Researcher: The target is a GIY-YIG domain-containing protein from Alphaproteobacteria.

Target sequence: MSGQTAFWFKLVVPEGIDLSRPGIYQWTIEGVGTYIGQSRNLRSRLREYDNNVRKLAAGLPYRKSKPYAFRAVHRELHAAKSSGAEITVTILENCGLKELNARERFWIAARATLNGPHTAR

Starting nanobody, numbered sequentially: QVQLVESGGSLVQPGGSLRLSCAASGRTFIIIAIGWFRQAPGKEREFVAAIDPAINYTNYADSAKGRFTLSRDNTKNTVYLQMNSLKPDDTAVYYCAAGRLLPVSTRPRNYDYWGQGTQVTVSS

Predicted complex (target, then binder):
């Protein structure tokens, strides 16, 4: 009954963060790099990552209508998990919905190594 | 690219206090996490405490909790380790370390820059 399953990854939530709100997060994959993302609801996004990597591990489709549409970050997380790498997601900040894009760009420039065309430093 | 210089190591009696300083210079804007490790003779380097100041996240080793406090002065690029209630088991060379990876890591291999160390000896 109370055997609630934790996420398969390590979660770091600094004091004052509210997972039910919008914010910016960072994946840190040991030996691989860092990925910055944003969400209108952090908890929901964490569950999506949890579910999508479990689907990849089980050979299940991303969605019925788009069975192969896993994102590159999902595939990288799956590969790292399979190799036993330490994988952590850190919540960097809560921010307002209107600020999400600007704050994500800031953190990508500051810390990202795995994001798409916006990750070069 | 980044240089770290520790100071403040000394001989102190059990129960005493000591404050270590780590001054960072060079391209300090690339540092995400900075903190302290220590190494006693014959032992592996072990995590003491580190901070990611941009998100106000600090992590302490169990052996440091309640006795040691990590703080930072952004205007001087300096991190301090206030050590209280010192015990003989705290005797070690203390190393400042800085890295570009988050979250704050307890693993030495995740830190890119290291100081030369400062000796702390706790003895009667």
């Amino acid at each position: 009954m109370s055997g609630q399953t934790a996420f398969w990854f390590k979660l770091v939530v600094p004091e004052g963060i509210d997972l039910s709100r919008p914010g910016i997060y960072q994946w840190t994959i040991e030996g691989v790099g860092t990925y910055i993302g944003q969400s209108r609801n952090l908890r929901s996004r964490l569950r999506e990552y949890d579910n999508n990597v479990r689907k990849l591990a089980a050979g299940l489709p991303y969605r019925k209508s788009k069975p192969y549409a896993f994102r590159a970050v999902h595939r990288e997380l799956h590969a790292a998990k399979s190799s036993g790498a330490e994988i952590t997601v850190t919540i960097l900040e809560n921010c307002g919905l209107k600020e999400l894009n600007a704050r994500e760009r800031f953190w990508i420039a500051a810390r990202a190594t795995l994001n798409g065309p916006h990750t070069a430093r | 690219q980044v240089q770290l210089v520790e100071s403040g190591g000394s001989l102190v009696q059990p129960g005493g206090s000591l404050r270590l300083s780590c001054a960072a210079s060079g391209r300090t804007f690339i540092i995400i996490a900075i903190g302290w490790f220590r190494q006693a003779p014959g032992k592996e380097r072990e995590f003491v405490a580190a901070i990611d100041p941009a998100i106000n996240y600090t992590n302490y080793a169990d052996s440091a909790k309640g006795r040691f406090t990590l703080s930072r002065d952004n205007t001087k690029n300096t991190v301090y380790l206030q050590m209280n209630s010192l015990k003989p088991d705290d005797t070690a060379v203390y190393y400042c370390a800085a890295g570009r990876l988050l979250p704050v890591s307890t693993r030495p291999r995740n830190y890119d820059y290291w100081g030369q160390g400062t000796q702390v000896t706790v003895s009667s």

Modeller: All structures and binding effects here are computed predictions, not experimental measurements.

Researcher: What does A54G/Y57W/R109H do? In the binder's CDR2, Ala54 rests on target Trp107 and Tyr57 on target Val12, while Arg109 in CDR3 forms a salt bridge with target Glu30.

Modeller: It is expected to hurt, and no reliable binding pose emerges. Losing a methyl group, enlarging a ring and weakening a charge pair could each contribute.

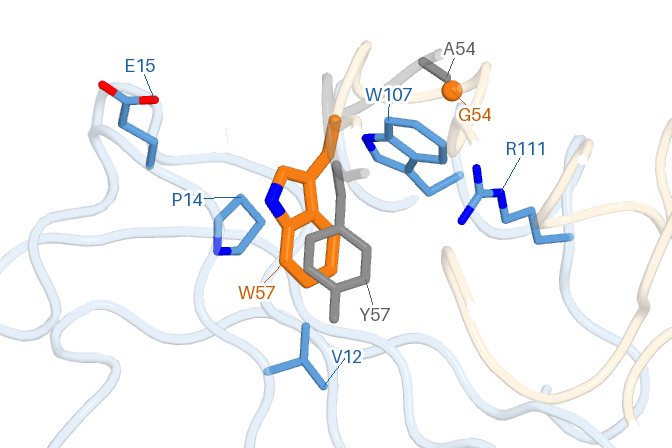
Y57W and A54G near target Val12, Pro14 and Trp107, with old side chains gray, new ones orange and target residues blue. Each close-up shows one of several predicted models, with close polar atoms joined by dashes; the text goes by what most predictions agree on, which may be fewer bonds.

Researcher: And I32V/D52N/L102N? Binder Ile32 in CDR1 lies against the target's helical Arg111, Asp52 in CDR2 pairs with that arginine, and Leu102 in CDR3 grazes target Thr28.

Modeller: These changes are expected to hurt, leaving the binder's placement uncertain. Asparagine lacks the charge that pairs Asp52 with the arginine, one possible cause among three changes.

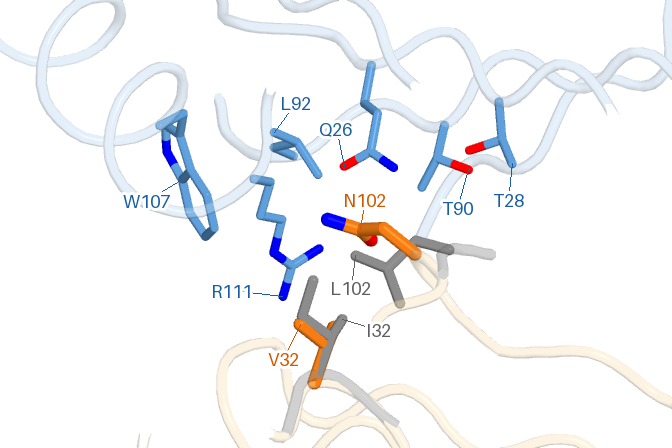
L102N and I32V on the parent's pose, near target Thr28 and Arg111.

Researcher: What about P108L? This CDR3 proline has no lasting contact with the target.

Modeller: Leucine is expected to hurt, and the complex becomes uncertain. Contacts don't explain this, though proline's restricted backbone may help shape the loop.

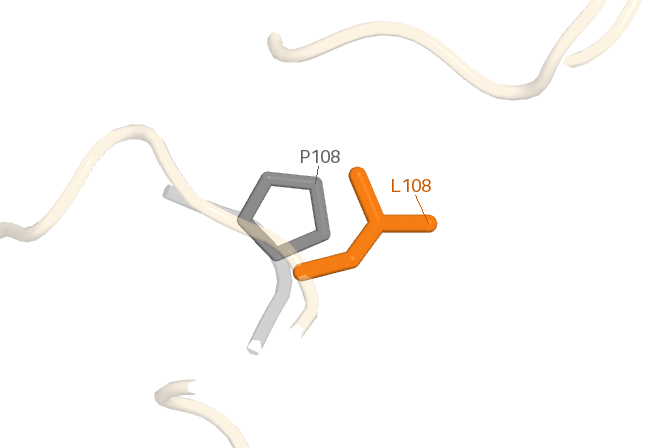
P108L, with no target residue close enough to draw.

Researcher: P103L replaces another CDR3 proline, one that sits against Thr28 on a target strand.

Modeller: That is also expected to hurt, with no dependable pose. Leucine reaches farther and frees the backbone, so it may fit poorly against the strand.

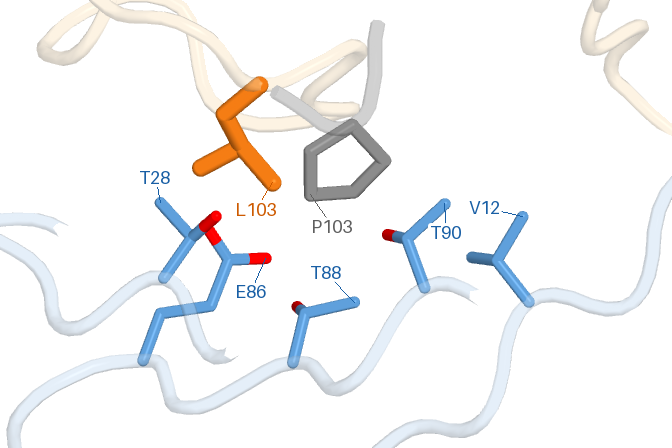
P103L near target Thr28, Thr88 and Thr90.

Researcher: How does I32D/D52E/L102F fare? It revisits the two binder residues on target Arg111 and the leucine skimming target Thr28.

Modeller: The combination is expected to hurt and gives no clear pose. Glutamate keeps the charge at binder position 52 but lengthens its reach, and a second acid nearby may crowd or repel it. The phenylalanine's effect can't be separated out.

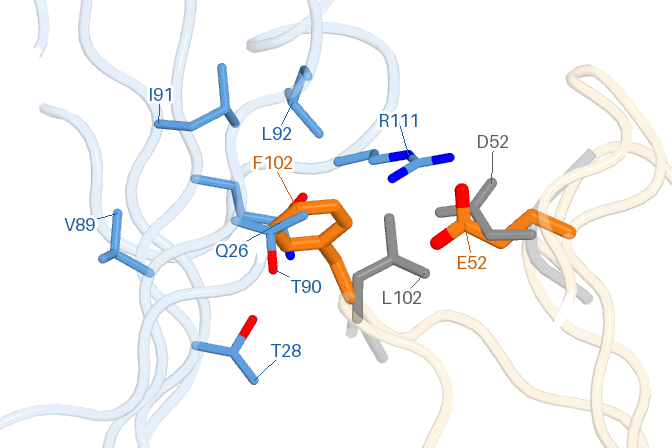
L102F and D52E on the parent's pose, near target Thr28, Leu92 and Arg111.

Researcher: What if P103S puts a small residue where the binder's proline meets target Thr28?

Modeller: Serine is expected to hurt, again without a settled pose. Since both a larger and a smaller replacement fare worse, the proline's shape or stiffness probably matters in this parent sequence.

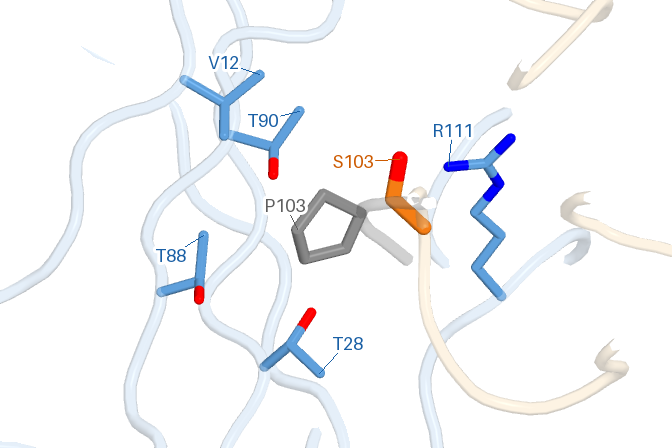
P103S near target Thr28, Thr88 and Thr90.

Researcher: Next is I55L/Y57L/L102V. Binder Ile55 in CDR2 nestles against target Leu92 and Trp107, Tyr57 covers target Val12, and Leu102 brushes target Thr28.

Modeller: The variant is expected to hurt, and its docking is unresolved. All three new side chains are hydrophobic, which suggests that shape matters as well as greasiness.

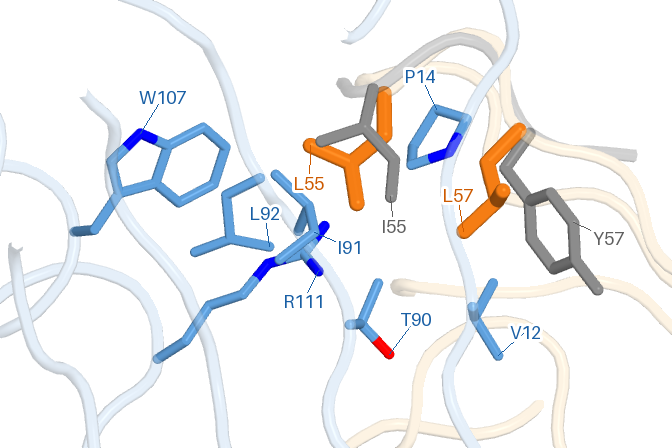
I55L and Y57L near target Val12, Pro14, Leu92 and Trp107.

Researcher: What does D52Q do alone to the binder's salt bridge with target Arg111?

Modeller: It is expected to hurt, and no trustworthy pose remains. Glutamine can form hydrogen bonds but is neutral and longer, so a short, charged partner seems to suit the arginine.

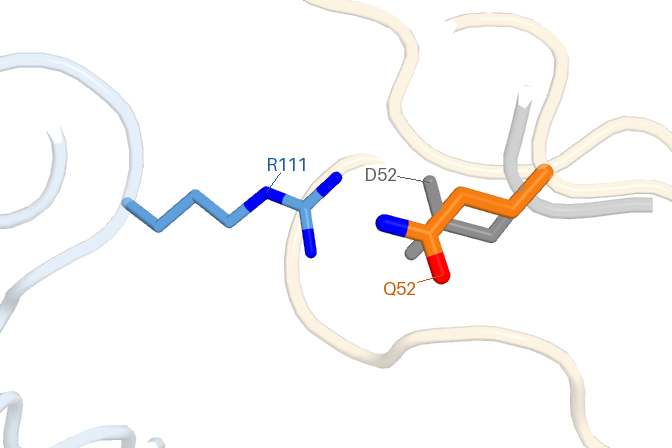
D52Q on the parent's pose, beside target Arg111.

Researcher: Consider F29Y/L101Q/R107L. Binder Phe29 in CDR1 has no persistent target contact. In CDR3, Leu101 just reaches target Thr34, and Arg107 lies along target Glu30, forming a salt bridge.

Modeller: Together they are expected to hurt, with no convincing placement. Removing the charge pair or making position 101 polar could be responsible.

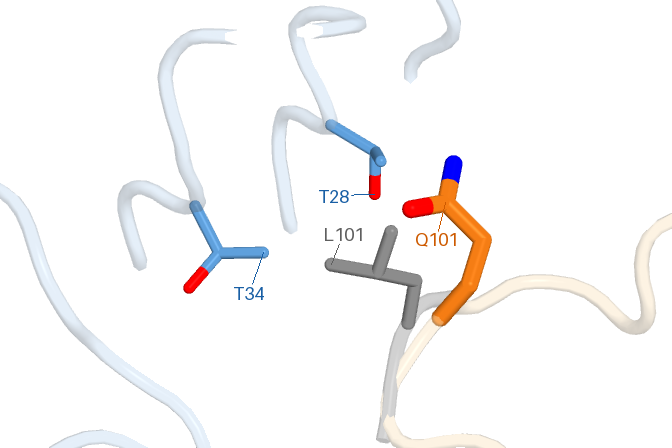
L101Q on the parent's pose, near target Thr28 and Thr34.

Researcher: And Y57S, at the binder tyrosine covering target Val12?

Modeller: This change is expected to hurt, leaving the pose in doubt. Serine probably offers too little nonpolar surface to cover the valine.

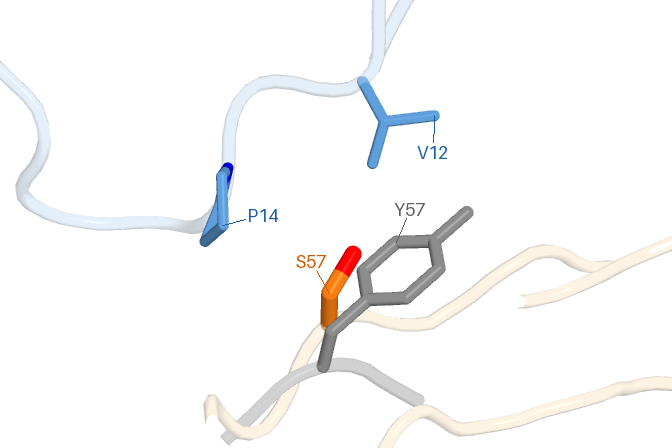
Y57S near target Val12 and Pro14.

Researcher: What about L102W, at the binder leucine that only grazes target Thr28?

Modeller: Tryptophan is expected to help, and this variant becomes the parent sequence. The ring spreads across target Thr28, Glu30, Glu86 and Thr88, probably filling space that leucine leaves open. Binder Leu101 gains a backbone hydrogen bond to target Gln26 and settles on target Thr34. Binder Pro103 moves from target Thr28 to Thr90, and binder Arg107 loses its salt bridge to Glu30.

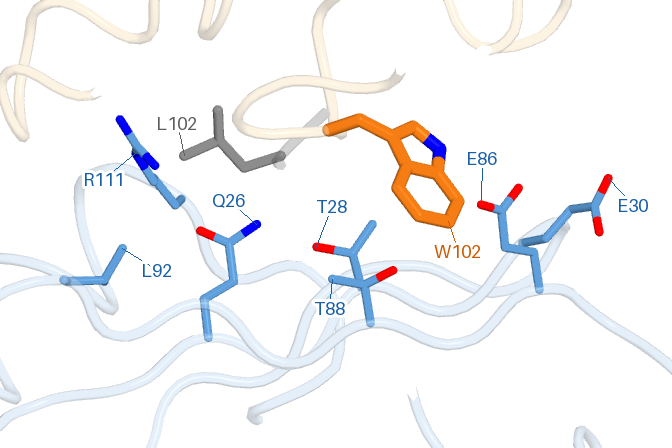
L102W among target Thr28, Glu30, Glu86 and Thr88.

Researcher: From that parent, how does D52W/P103T/N110Y do? Binder Asp52 pairs with target Arg111, Pro103 rests on target Thr90, and Asn110 in CDR3 hydrogen-bonds to target Glu86.

Modeller: It is expected to hurt badly, and no reliable pose survives. Replacing the aspartate with a bulky neutral ring is a likely culprit, given D52Q, but the other changes aren't isolated.

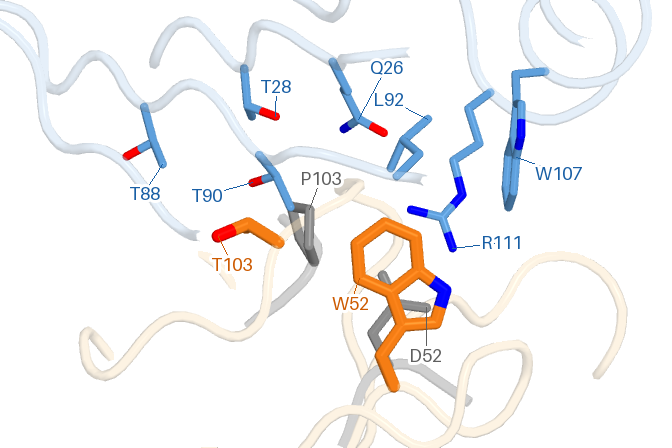
D52W and P103T on the parent's pose, near target Thr90, Trp107 and Arg111.

Researcher: Then I32V/W102L/T106S? Binder Ile32 touches target Arg111, Trp102 spans the patch around target Thr28, and Thr106 in CDR3 makes no steady contact.

Modeller: This is expected to hurt considerably, with the binder's position unclear. Returning to leucine presumably gives up the ring's broad contact, and the other changes may add to the loss.

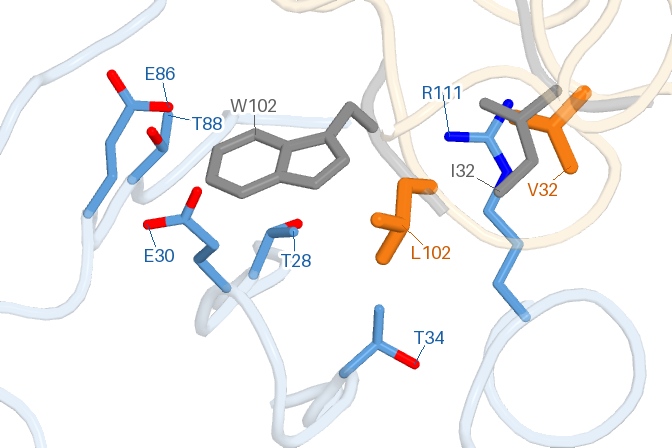
W102L and I32V near target Thr28, Glu30, Thr88 and Arg111.

Researcher: What happens with I31N/Y57V/N110Y? Binder Ile31 in CDR1 has no regular partner, Tyr57 now covers target Val12 and Pro14, and Asn110 bonds to target Glu86.

Modeller: The set is expected to help, and all three changes enter the parent sequence. The pose shifts. Binder Asn31 brushes target Ala110 and Arg111, Val57 keeps both nonpolar contacts, and Tyr110 hydrogen-bonds to target Glu30.

Binder Trp102 gains a backbone hydrogen bond to target Thr28 and contact with Arg111, while binder Pro103 returns to Thr28. Binder Ile32 leaves that arginine, and Leu101 loses its hold on target Gln26 and Thr34. The gain may come from the new seating as a whole.

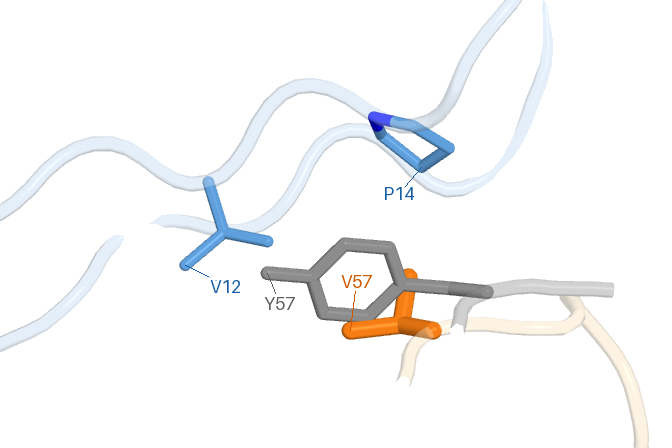
Y57V beside target Val12 and Pro14.

Researcher: How about I30V/N31W/R100P? Binder Ile30 in CDR1 lies on target Phe106 and Trp107, with a backbone hydrogen bond to target Arg111. Asn31 skims that helix, and Arg100 in CDR3 bonds to the backbone of target Ala110.

Modeller: These are expected to hurt greatly, and no clear pose forms. All three face the helix. Valine offers less surface, tryptophan may crowd it, and proline cannot donate the arginine's hydrogen bond.

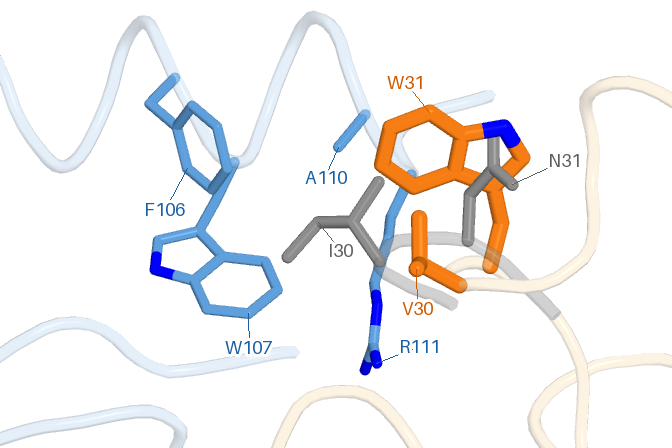
N31W and I30V near target Phe106, Trp107, Ala110 and Arg111.

Researcher: And I30F/W102L/P103G? Binder Ile30 holds those helix contacts. Trp102 touches target Gln26, Thr28, Thr34 and Arg111, and Pro103 touches target Thr28 and Thr88.

Modeller: The variant is expected to hurt severely. Binder Phe30 keeps the helix contacts, but Leu102 retains only target Arg111, losing the backbone bond to Thr28, and Gly103 has no steady contact. Binder Arg107 regains its salt bridge with target Glu30, apparently too little to offset CDR3's weaker hold on the strands.

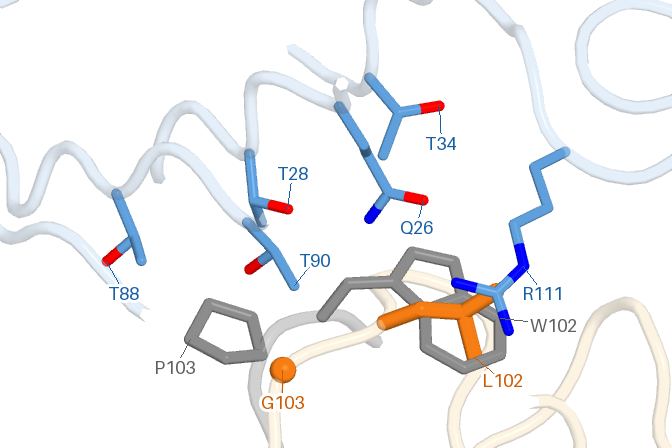
W102L and P103G near target Gln26, Thr28, Thr34 and Thr88.

Researcher: What about G99N/W102P/P103T? Binder Gly99 in CDR3 has no lasting contact, while Trp102 and Pro103 sit on the strands around target Thr28.

Modeller: This combination is expected to help and becomes the parent sequence. Binder Asn99 lightly touches target Glu30. Pro102 makes a backbone hydrogen bond to target Gln26 and stays against Arg111, and Thr103 rests on target Thr28. Binder Leu101 gains contact with target Gly31, Val32 and Gly33. Proline may shape the loop so that this leucine makes up for the lost ring, though no change can be credited alone.

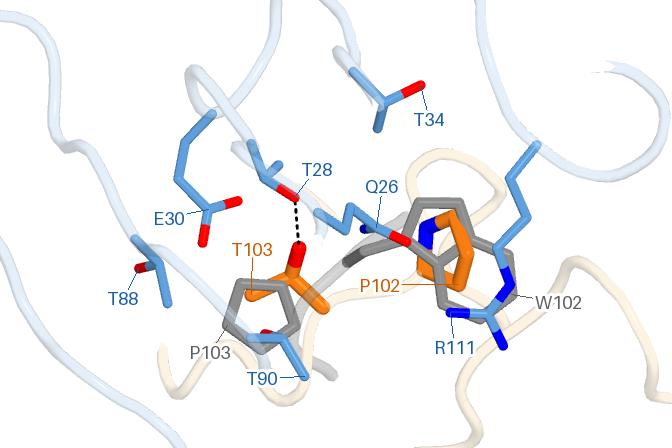
W102P and P103T near target Gln26, Thr28 and Arg111.

Researcher: What does Y110R do? The binder's tyrosine now lies against Glu30 and Gly31 in a target loop.

Modeller: Arginine is expected to hurt. It forms a salt bridge with Glu30 but no longer covers Gly31. Binder Leu101 gains target Thr28 while losing Gly31 and Val32, and Pro102 loses its bond to target Gln26. An exposed charge pair seems a poor trade for a ring that may support the loop's fit.

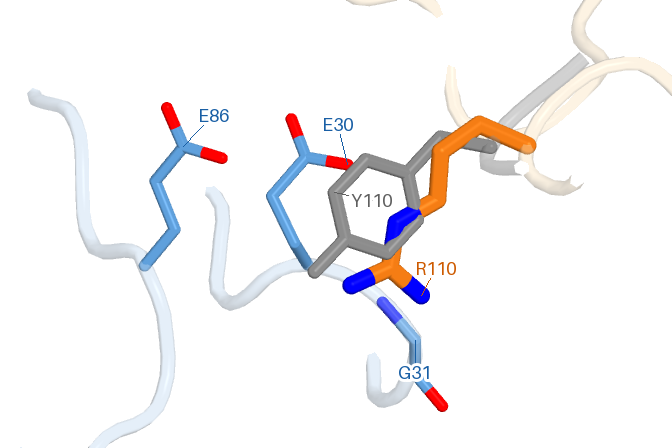
Y110R near target Glu30, Gly31 and Glu86.

Researcher: Which design is best overall?

Modeller: The one produced by G99N/W102P/P103T, which is predicted to bind far better than the start and has a confidently modelled interface. Relative to the start, it carries I31N/Y57V/G99N/L102P/P103T/N110Y.

Final sequence: QVQLVESGGSLVQPGGSLRLSCAASGRTFINIAIGWFRQAPGKEREFVAAIDPAINVTNYADSAKGRFTLSRDNTKNTVYLQMNSLKPDDTAVYYCAANRLPTVSTRPRYYDYWGQGTQVTVSS

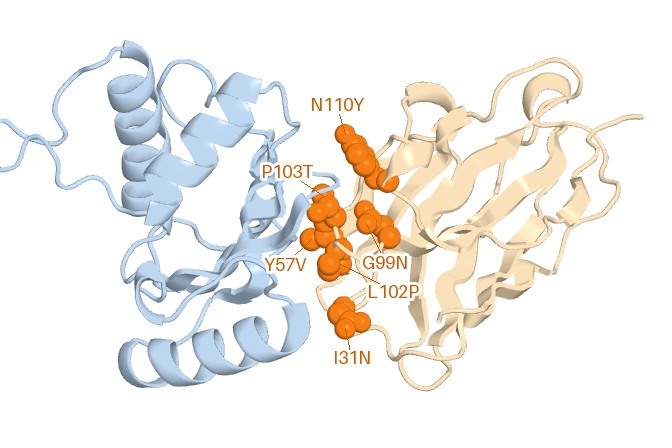
The final complex, with the target pale blue, the binder pale orange and side chains that differ from the start as orange spheres.

Researcher: What does this target want from a binder?

Modeller: The predictions favor nonpolar cover around a short acidic anchor. Binder Asp52 pairs with target Arg111, Ile30 covers target Phe106 and Trp107, and Ile55 meets target Leu92 and Trp107. Binder position 57 suits a side chain that covers target Val12 and Pro14, and valine is enough in the final design.

They also favor a CDR3 fitted closely to the target's strands. Binder Leu101 lies along target Gly31 through Thr34, Pro102 bonds through the backbone to target Gln26, and Thr103 meets target Thr28. Tryptophan also serves at position 102 in earlier loops, so these choices seem to depend on their neighbours. Binder Tyr110 supplies a flat ring for target Glu30 and Gly31, and Arg107 a positive charge for target Glu86.

The predictions argue against neutralizing binder Asp52, putting serine at 57, or swapping Pro103 or Pro108 for leucine in the starting loop. They also discourage gaining a salt bridge at the cost of CDR3's close packing.